Nanobody design against a Ferrimicrobium S26 signal peptidase

The target is an S26 family signal peptidase from Ferrimicrobium sp., possibly a single domain of it. Its site consists mostly of loops, with a few strand residues.

Target sequence: MRRRARLALSLPSLVMASGALAWAMVQRYEVVGDSMCPTLTHGDRLLVLKWRWVPVGRILVLQDSHSDDPFIKRLVRRSHSSIWVEGDNSLGSTDSRQLGWFSNKSVVGWAIYRYYPSSRAGSLIGE

Starting nanobody (VHH): DVQLVESGGGLVQPGGSLRLSCAASESNLSGYAVAWYRQGPGEQRELVAVISASGRTQYADSVKGRFTISRDNAKNMVYLLMSNLRPEDTAVYYCNRSPRYPWGQGTQVTVSS

Predicted complex (target, then binder):
Amino acid sequence: MRRRARLALSLPSLVMASGALAWAMVQRYEVVGDSMCPTLTHGDRLLVLKWRWVPVGRILVLQDSHSDDPFIKRLVRRSHSSIWVEGDNSLGSTDSRQLGWFSNKSVVGWAIYRYYPSSRAGSLIGE
Amino acid sequence: DVQLVESGGGLVQPGGSLRLSCAASESNLSGYAVAWYRQGPGEQRELVAVISASGRTQYADSVKGRFTISRDNAKNMVYLLMSNLRPEDTAVYYCNRSPRYPWGQGTQVTVSS
Repeated sequence: MRRRARLALSLPSLVMASGALAWAMVQRYEVVGDSMCPTLTHGDRLLVLKWRWVPVGRILVLQDSHSDDPFIKRLVRRSHSSIWVEGDNSLGSTDSRQLGWFSNKSVVGWAIYRYYPSSRAGSLIGE
Repeated sequence: DVQLVESGGGLVQPGGSLRLSCAASESNLSGYAVAWYRQGPGEQRELVAVISASGRTQYADSVKGRFTISRDNAKNMVYLLMSNLRPEDTAVYYCNRSPRYPWGQGTQVTVSS
């Protein structure tokens, strides 16, 4: 029997469309400061997937309305519309422990890969 | 082995000193920040000291002036020199490069008269 049109889109078109979407959803960030030490250090360069619904325990990039610069923290807990975030360096991080819950709307994305320096390049998903 | 190995703990009298060592068998620690943590009986693990890849250091207030974290990249080692030890420093000490990286067995430090 002939297959239905669920495969009617050409594979090259799907690959190009998926590639364009993936490119649009990825952004580069540079780590500034030590709030995520030892996990991340100043000067690390990251790929960030612009995706708001990130698993607990993962590294987020955040931007709220009161800060000029984005910042990087770990997602520790999530409620329905709010997140509790902490830097891995409790000695040098200002985070939810001082500021309370952040809106989920503050999430820019999920830091998924360190691409620089090349000697420490690798996935951050298990970090 | 993917975990870091702690050593150098022991029993010491108050006011004494110990140097803890942190070694990696399968990874190069140069280029990574490394932190020392401790966990006392019935307590949560707490961050004690951090050393960046470039050698910048930070310390918990409870240990400032008494503990020194250092690194020797040629030997692939990180150290925690503990001086003027107090009974409240009694804990299992751990080193790690990320809280999600596998934890070692730790090294016991006991400060008792």

All structures and binding outcomes here come from computation, not experiment. Numbering is sequential along each chain and follows no antibody scheme.

At the start, the binder's CDR1 meets target P38 and R120, CDR2 meets target D34 and N89, and CDR3 meets target T39, G57, D88 and E127. Framework L47 rests on target N89 and L91. Each candidate makes one or more swaps in the parent, the best binder so far.

1. Following R97V, the complex shows improved predicted binding. In CDR3, R97 shares a main-chain hydrogen bond with target T39, whereas valine only grazes target P38 and T39. Binder R100 gains contact with target R74, so the smaller residue may let the loop settle more favorably. This candidate becomes the parent.

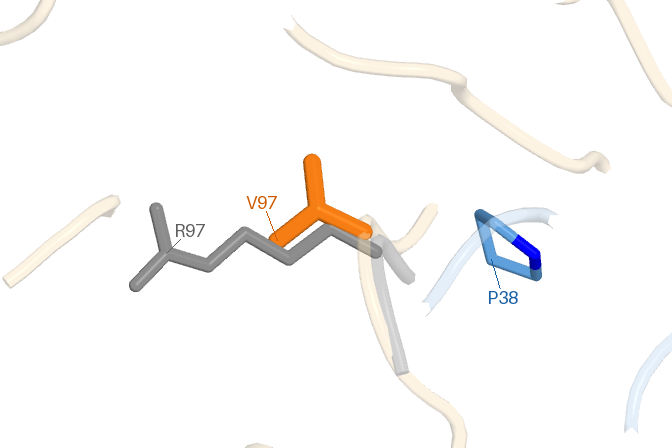
R97V beside target P38, with the old side chain gray, the new one orange and the target's residues blue. In every panel, a dashed line is a polar contact in that particular model; the text counts only contacts that most of the models share.

2. Against the target, the S98L form is predicted to perform far worse than the parent. This CDR3 serine lies against target T39 and hydrogen-bonds to target E127. Leucine lacks the hydroxyl and needs more room, which may explain why no reliable bound arrangement emerges. S98 stays.

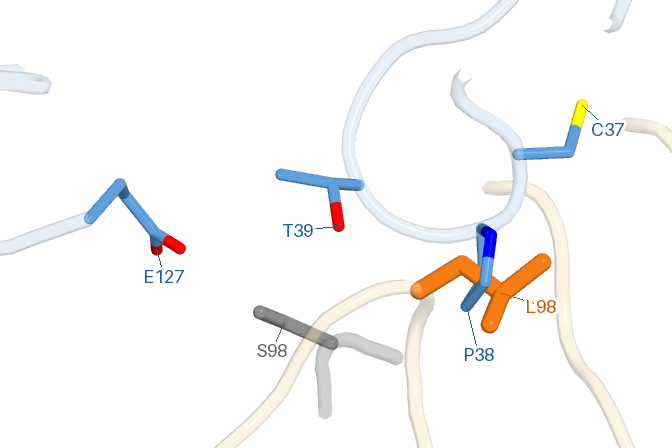
S98L laid onto the parent's pose, near target P38, T39 and E127.

3. After A33R, the binder is expected to show a large loss in affinity relative to the parent. In CDR1, A33 fits against target C37 and P38. A long, charged side chain probably cannot be accommodated there, and the candidate has no dependable placement. A33 stays.

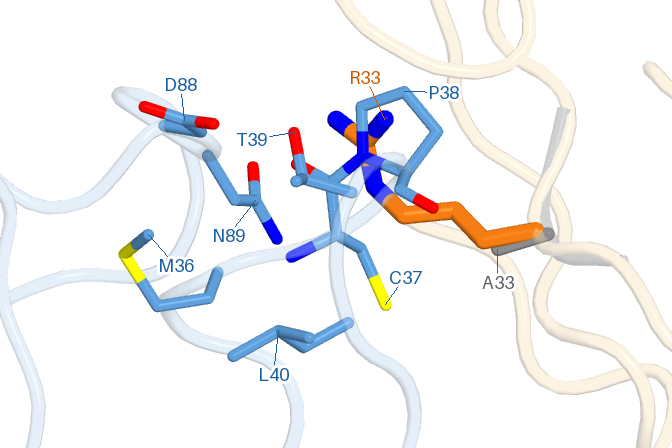
A33R overlaid on the parent's pose, among target C37, P38, T39, D88 and N89.

4. Carrying V50Q, S52F and V97L, the binder forms a much weaker modelled interaction than the parent. In the parent's CDR2, V50 contacts target C37 and S52 skims target D34, C37 and T41, while binder V97 grazes target P38 and T39. All three swaps add bulk, and no convincing complex results. Crowding is plausible, but no single swap can be blamed, and all are dropped.

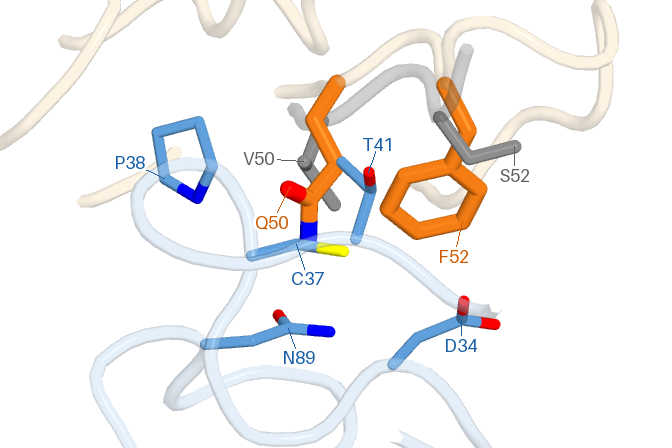
V50Q and S52F with target D34, C37, P38, T41 and N89.

5. The A33F variant's predicted grip on the target is far looser than before. Phenylalanine keeps this CDR1 position nonpolar, yet alanine's fit against target C37 and P38 gives way to an uncertain pose. Alongside the arginine result, this suggests that size matters more than charge. The parent stands.

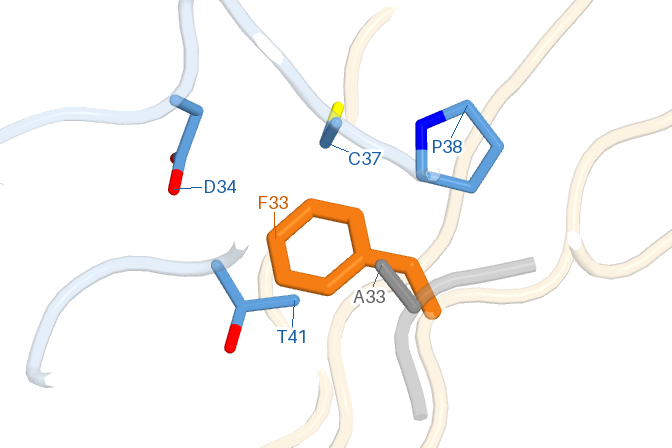
A33F with target D34, C37, P38 and T41.

6. Following A33V, the complex shows severely impaired computed binding. Even this modest enlargement leaves the binder without a credible position on the target. All three replacements are consistent with a space beside target C37 and P38 that holds little more than a methyl group. Alanine is kept.

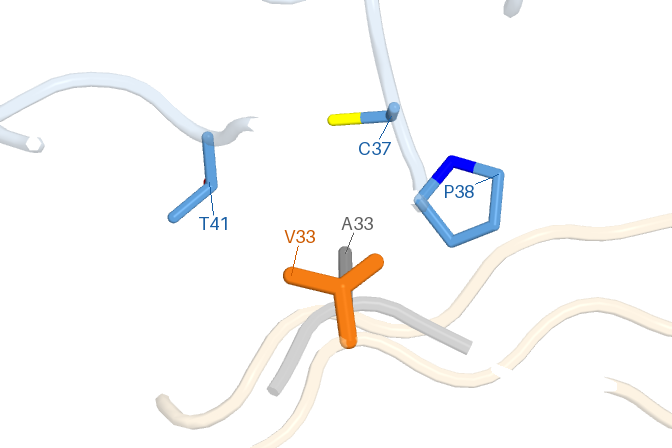
A33V with target C37, P38 and T41.

7. The V50I form is predicted to perform on a par with the parent. Isoleucine preserves this CDR2 contact with target C37 and also reaches target N89, but binder A33 loses its own contact with that cysteine. The gain and loss may cancel, and V50 stays.

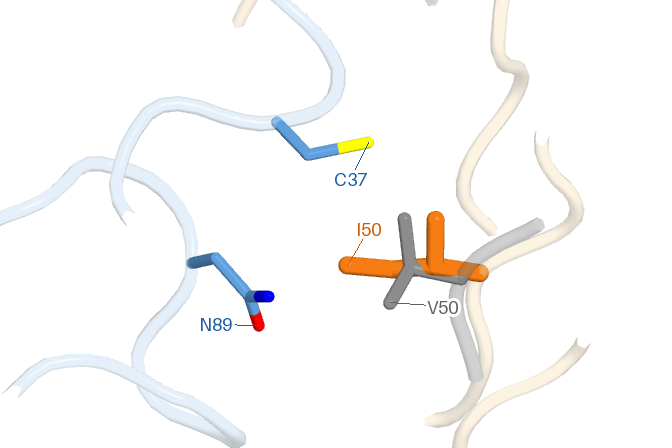
V50I with target C37 and N89.

8. After R100F, the binder is expected to show roughly the parent's affinity. In CDR3, R100 hydrogen-bonds to the backbone of target G57 and lies against target G57, R74 and E127, though close to the positive charges of target R58 and R74. Phenylalanine keeps only the contact with target R74. Binder P99 gains contact with target P38, while binder S98 loses its bond to target E127. Relief from repulsion may offset the lost bonds. R100 stays.

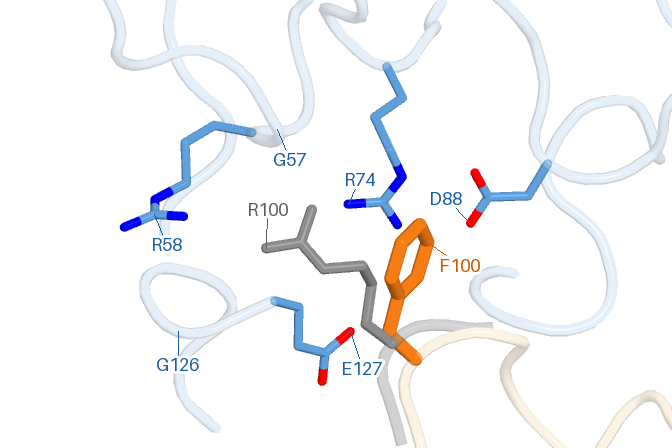
R100F with target G57, R58, R74 and E127.

9. Carrying P99V, the binder forms a stronger modelled interaction than the parent. Both residues rest on target D88 from CDR3, but valine adds a backbone hydrogen bond to target T39. Proline has no amide hydrogen and restricts the main chain, so replacing it plausibly makes this bond possible. This candidate becomes the parent.

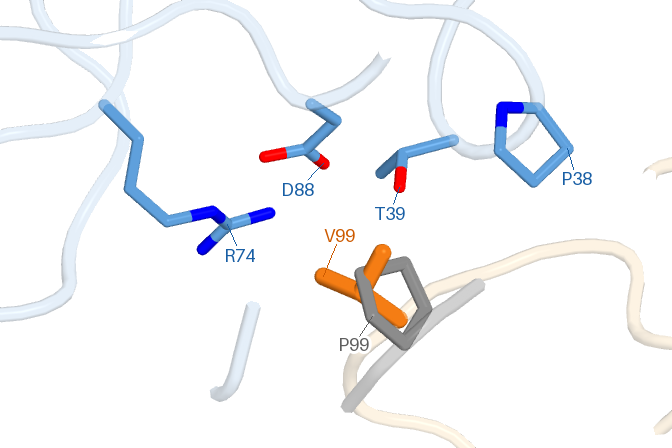
P99V with target P38, T39, R74 and D88.

10. The R56S variant's predicted grip is looser than before. R56 in CDR2 forms a salt bridge with target D34, which the short, neutral serine hardly reaches. Binder V50 also loses contact with target C37. The missing charge pair is the likely cost, and R56 is kept.

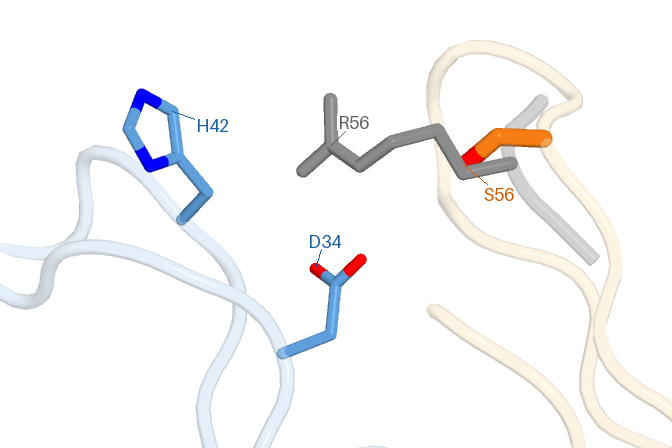
R56S with target D34 and H42.

11. Following S52T, the complex shows essentially unchanged computed binding. Serine at this CDR2 position brushes target D34 and T41, and threonine adds only a faint touch on target C37. The extra methyl group seems tolerated but of little use here. The parent stands.

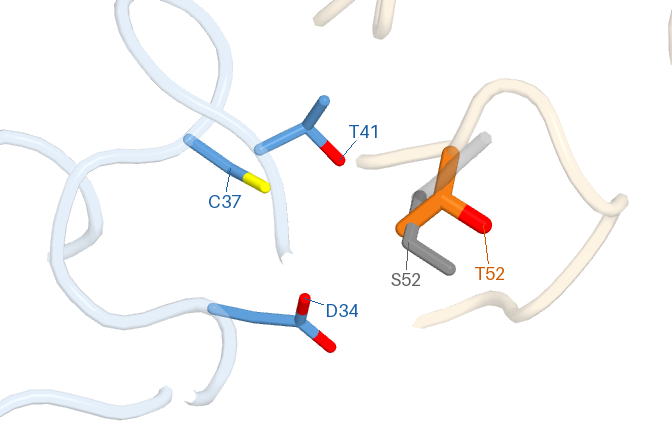
S52T with target D34, C37 and T41.

12. The form with V34W, A35E and Q58H is predicted to perform far worse than the parent. In the parent's CDR1, V34 grazes target P38 and A35 sits against it, while Q58 in CDR2 hydrogen-bonds to target N89. The candidate cannot be placed reliably. Tryptophan may disturb the fold, or glutamate may bury a charge against the proline, but the effects cannot be separated. None is kept.

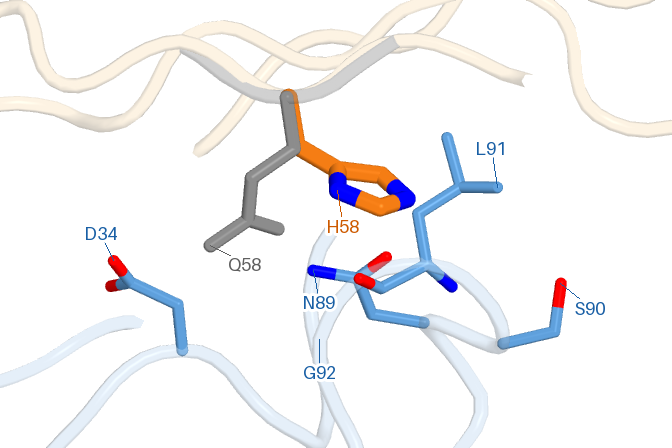
Q58H laid onto the parent's pose, near target D34, N89, L91 and G92.

13. After R100Y, the binder is expected to lose affinity relative to the parent. Like arginine, tyrosine hydrogen-bonds to the backbone of target G57 and contacts target R74 and E127, and it removes a positive charge from beside the target's arginines. The contacts do not explain the loss, particularly as phenylalanine is tolerated in an earlier parent. R100 stays.

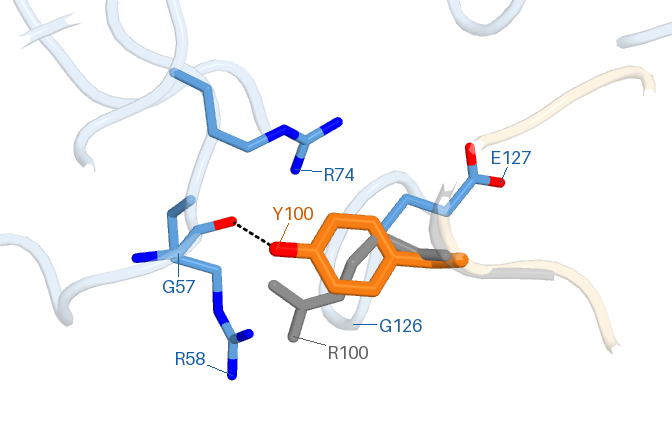
R100Y with target G57, R58, R74 and E127.

14. Carrying Y59N, V99D and Y101F, the binder forms a much weaker modelled interaction than the parent. It also docks differently. Binder position 59 in CDR2 loses its light touch on target L91, and position 101 in CDR3 moves from grazing target E127 to resting on target D69. Binder D99 trades valine's contacts with target T39 and D88 for a salt bridge to target K73 and a hydrogen bond to the backbone of target T94. Repulsion from target D88 could drive the shift, though no swap is isolated. The parent stands.

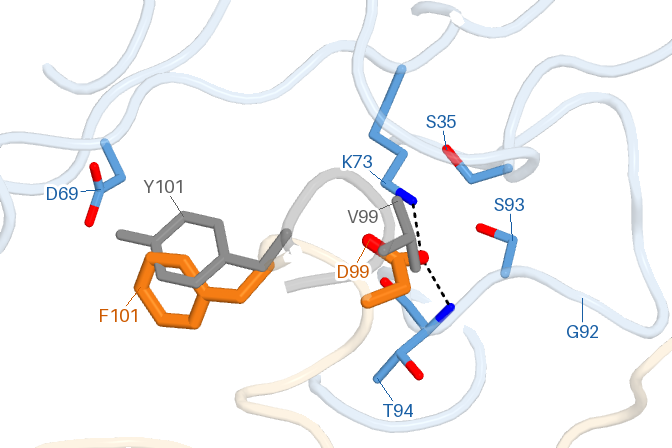
V99D and Y101F near target D69, K73 and T94, with the old binder laid onto the new pose.

15. With S52T, A53P and Q58Y, the predicted grip is tighter than before. In CDR2, T52 and P53 turn glancing touches into close contact with target D34 and T41, respectively. Binder Y58 exchanges glutamine's hydrogen bond to target N89 for one to target D34, and lies against target D34, L91 and G92. Binder V50 loses contact with target C37. Since S52T alone changes little, the gain probably involves the other swaps or their combination. This candidate becomes the parent.

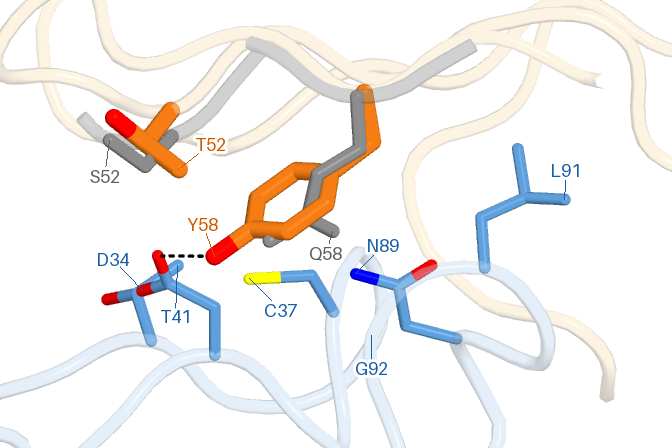
Q58Y and S52T with target D34, T41, N89, L91 and G92.

16. Following Y58K, the complex shows impaired predicted binding. Lysine still contacts target L91 but loses the hydrogen bond to target D34 and the packing against target D34 and G92. It forms no salt bridge in return, suggesting that a ring with a hydroxyl suits this surface better than a flexible positive chain. Y58 stays.

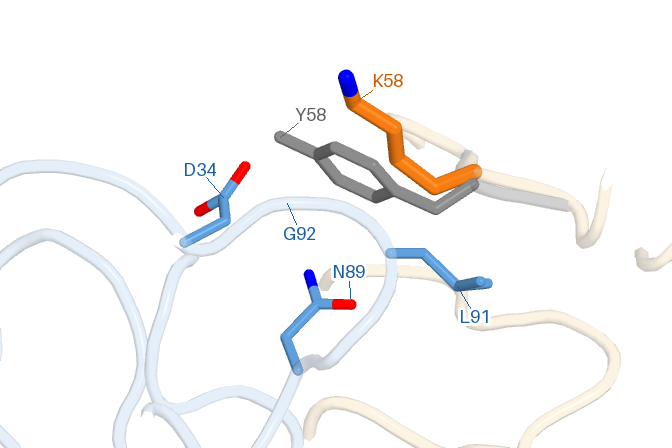
Y58K with target D34, N89, L91 and G92.

17. The form with T52K, V99H and Y101L is predicted to perform far worse than the parent. In the parent, T52 rests on target D34, V99 engages target T39 and D88, and Y101 skims target E127. No trustworthy complex emerges after the swaps. Larger residues at binder positions 52 and 99 may crowd the interface, but the cause is unresolved. All three are dropped.

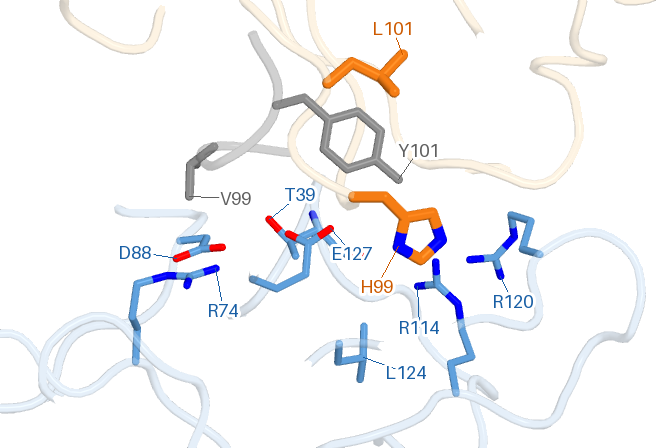
V99H and Y101L overlaid on the parent's pose, near target T39, R74, D88 and E127.

The best design overall is candidate 15, carrying S52T, A53P, Q58Y, R97V and P99V. Its interface is confidently modelled, and its predicted binding is far better than that of the starting nanobody.

Final sequence: DVQLVESGGGLVQPGGSLRLSCAASESNLSGYAVAWYRQGPGEQRELVAVITPSGRTYYADSVKGRFTISRDNAKNMVYLLMSNLRPEDTAVYYCNVSVRYPWGQGTQVTVSS

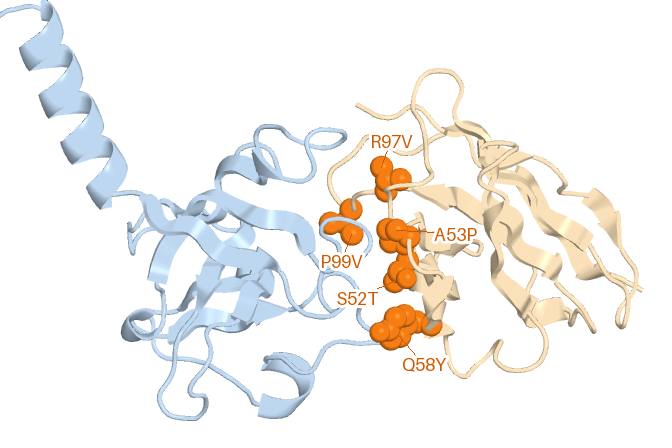
The final complex, with the target pale blue, the binder pale orange and the side chains that differ from the start as orange spheres.

Against this target, the predictions favor a binder with small side chains facing target C37 and P38, above all alanine at binder position 33. Binder A35 shares that surface, and position 50 accepts valine or isoleucine. Around target D34, they favor a salt bridge from binder R56 and the ring and hydroxyl of binder Y58, which also covers target L91 and G92. Binder T52 and P53 add packing, though their benefit is seen only together with Y58.

In CDR3, the predictions favor a compact valine at 97, a small hydrogen-bonding serine at 98, and valine at 99, whose backbone can bond to target T39. Binder position 100 does about as well with phenylalanine as with arginine, but less well with tyrosine. The swaps to avoid enlarge binder A33 or S98, or remove the bonds that binder R56 and Y58 make to target D34.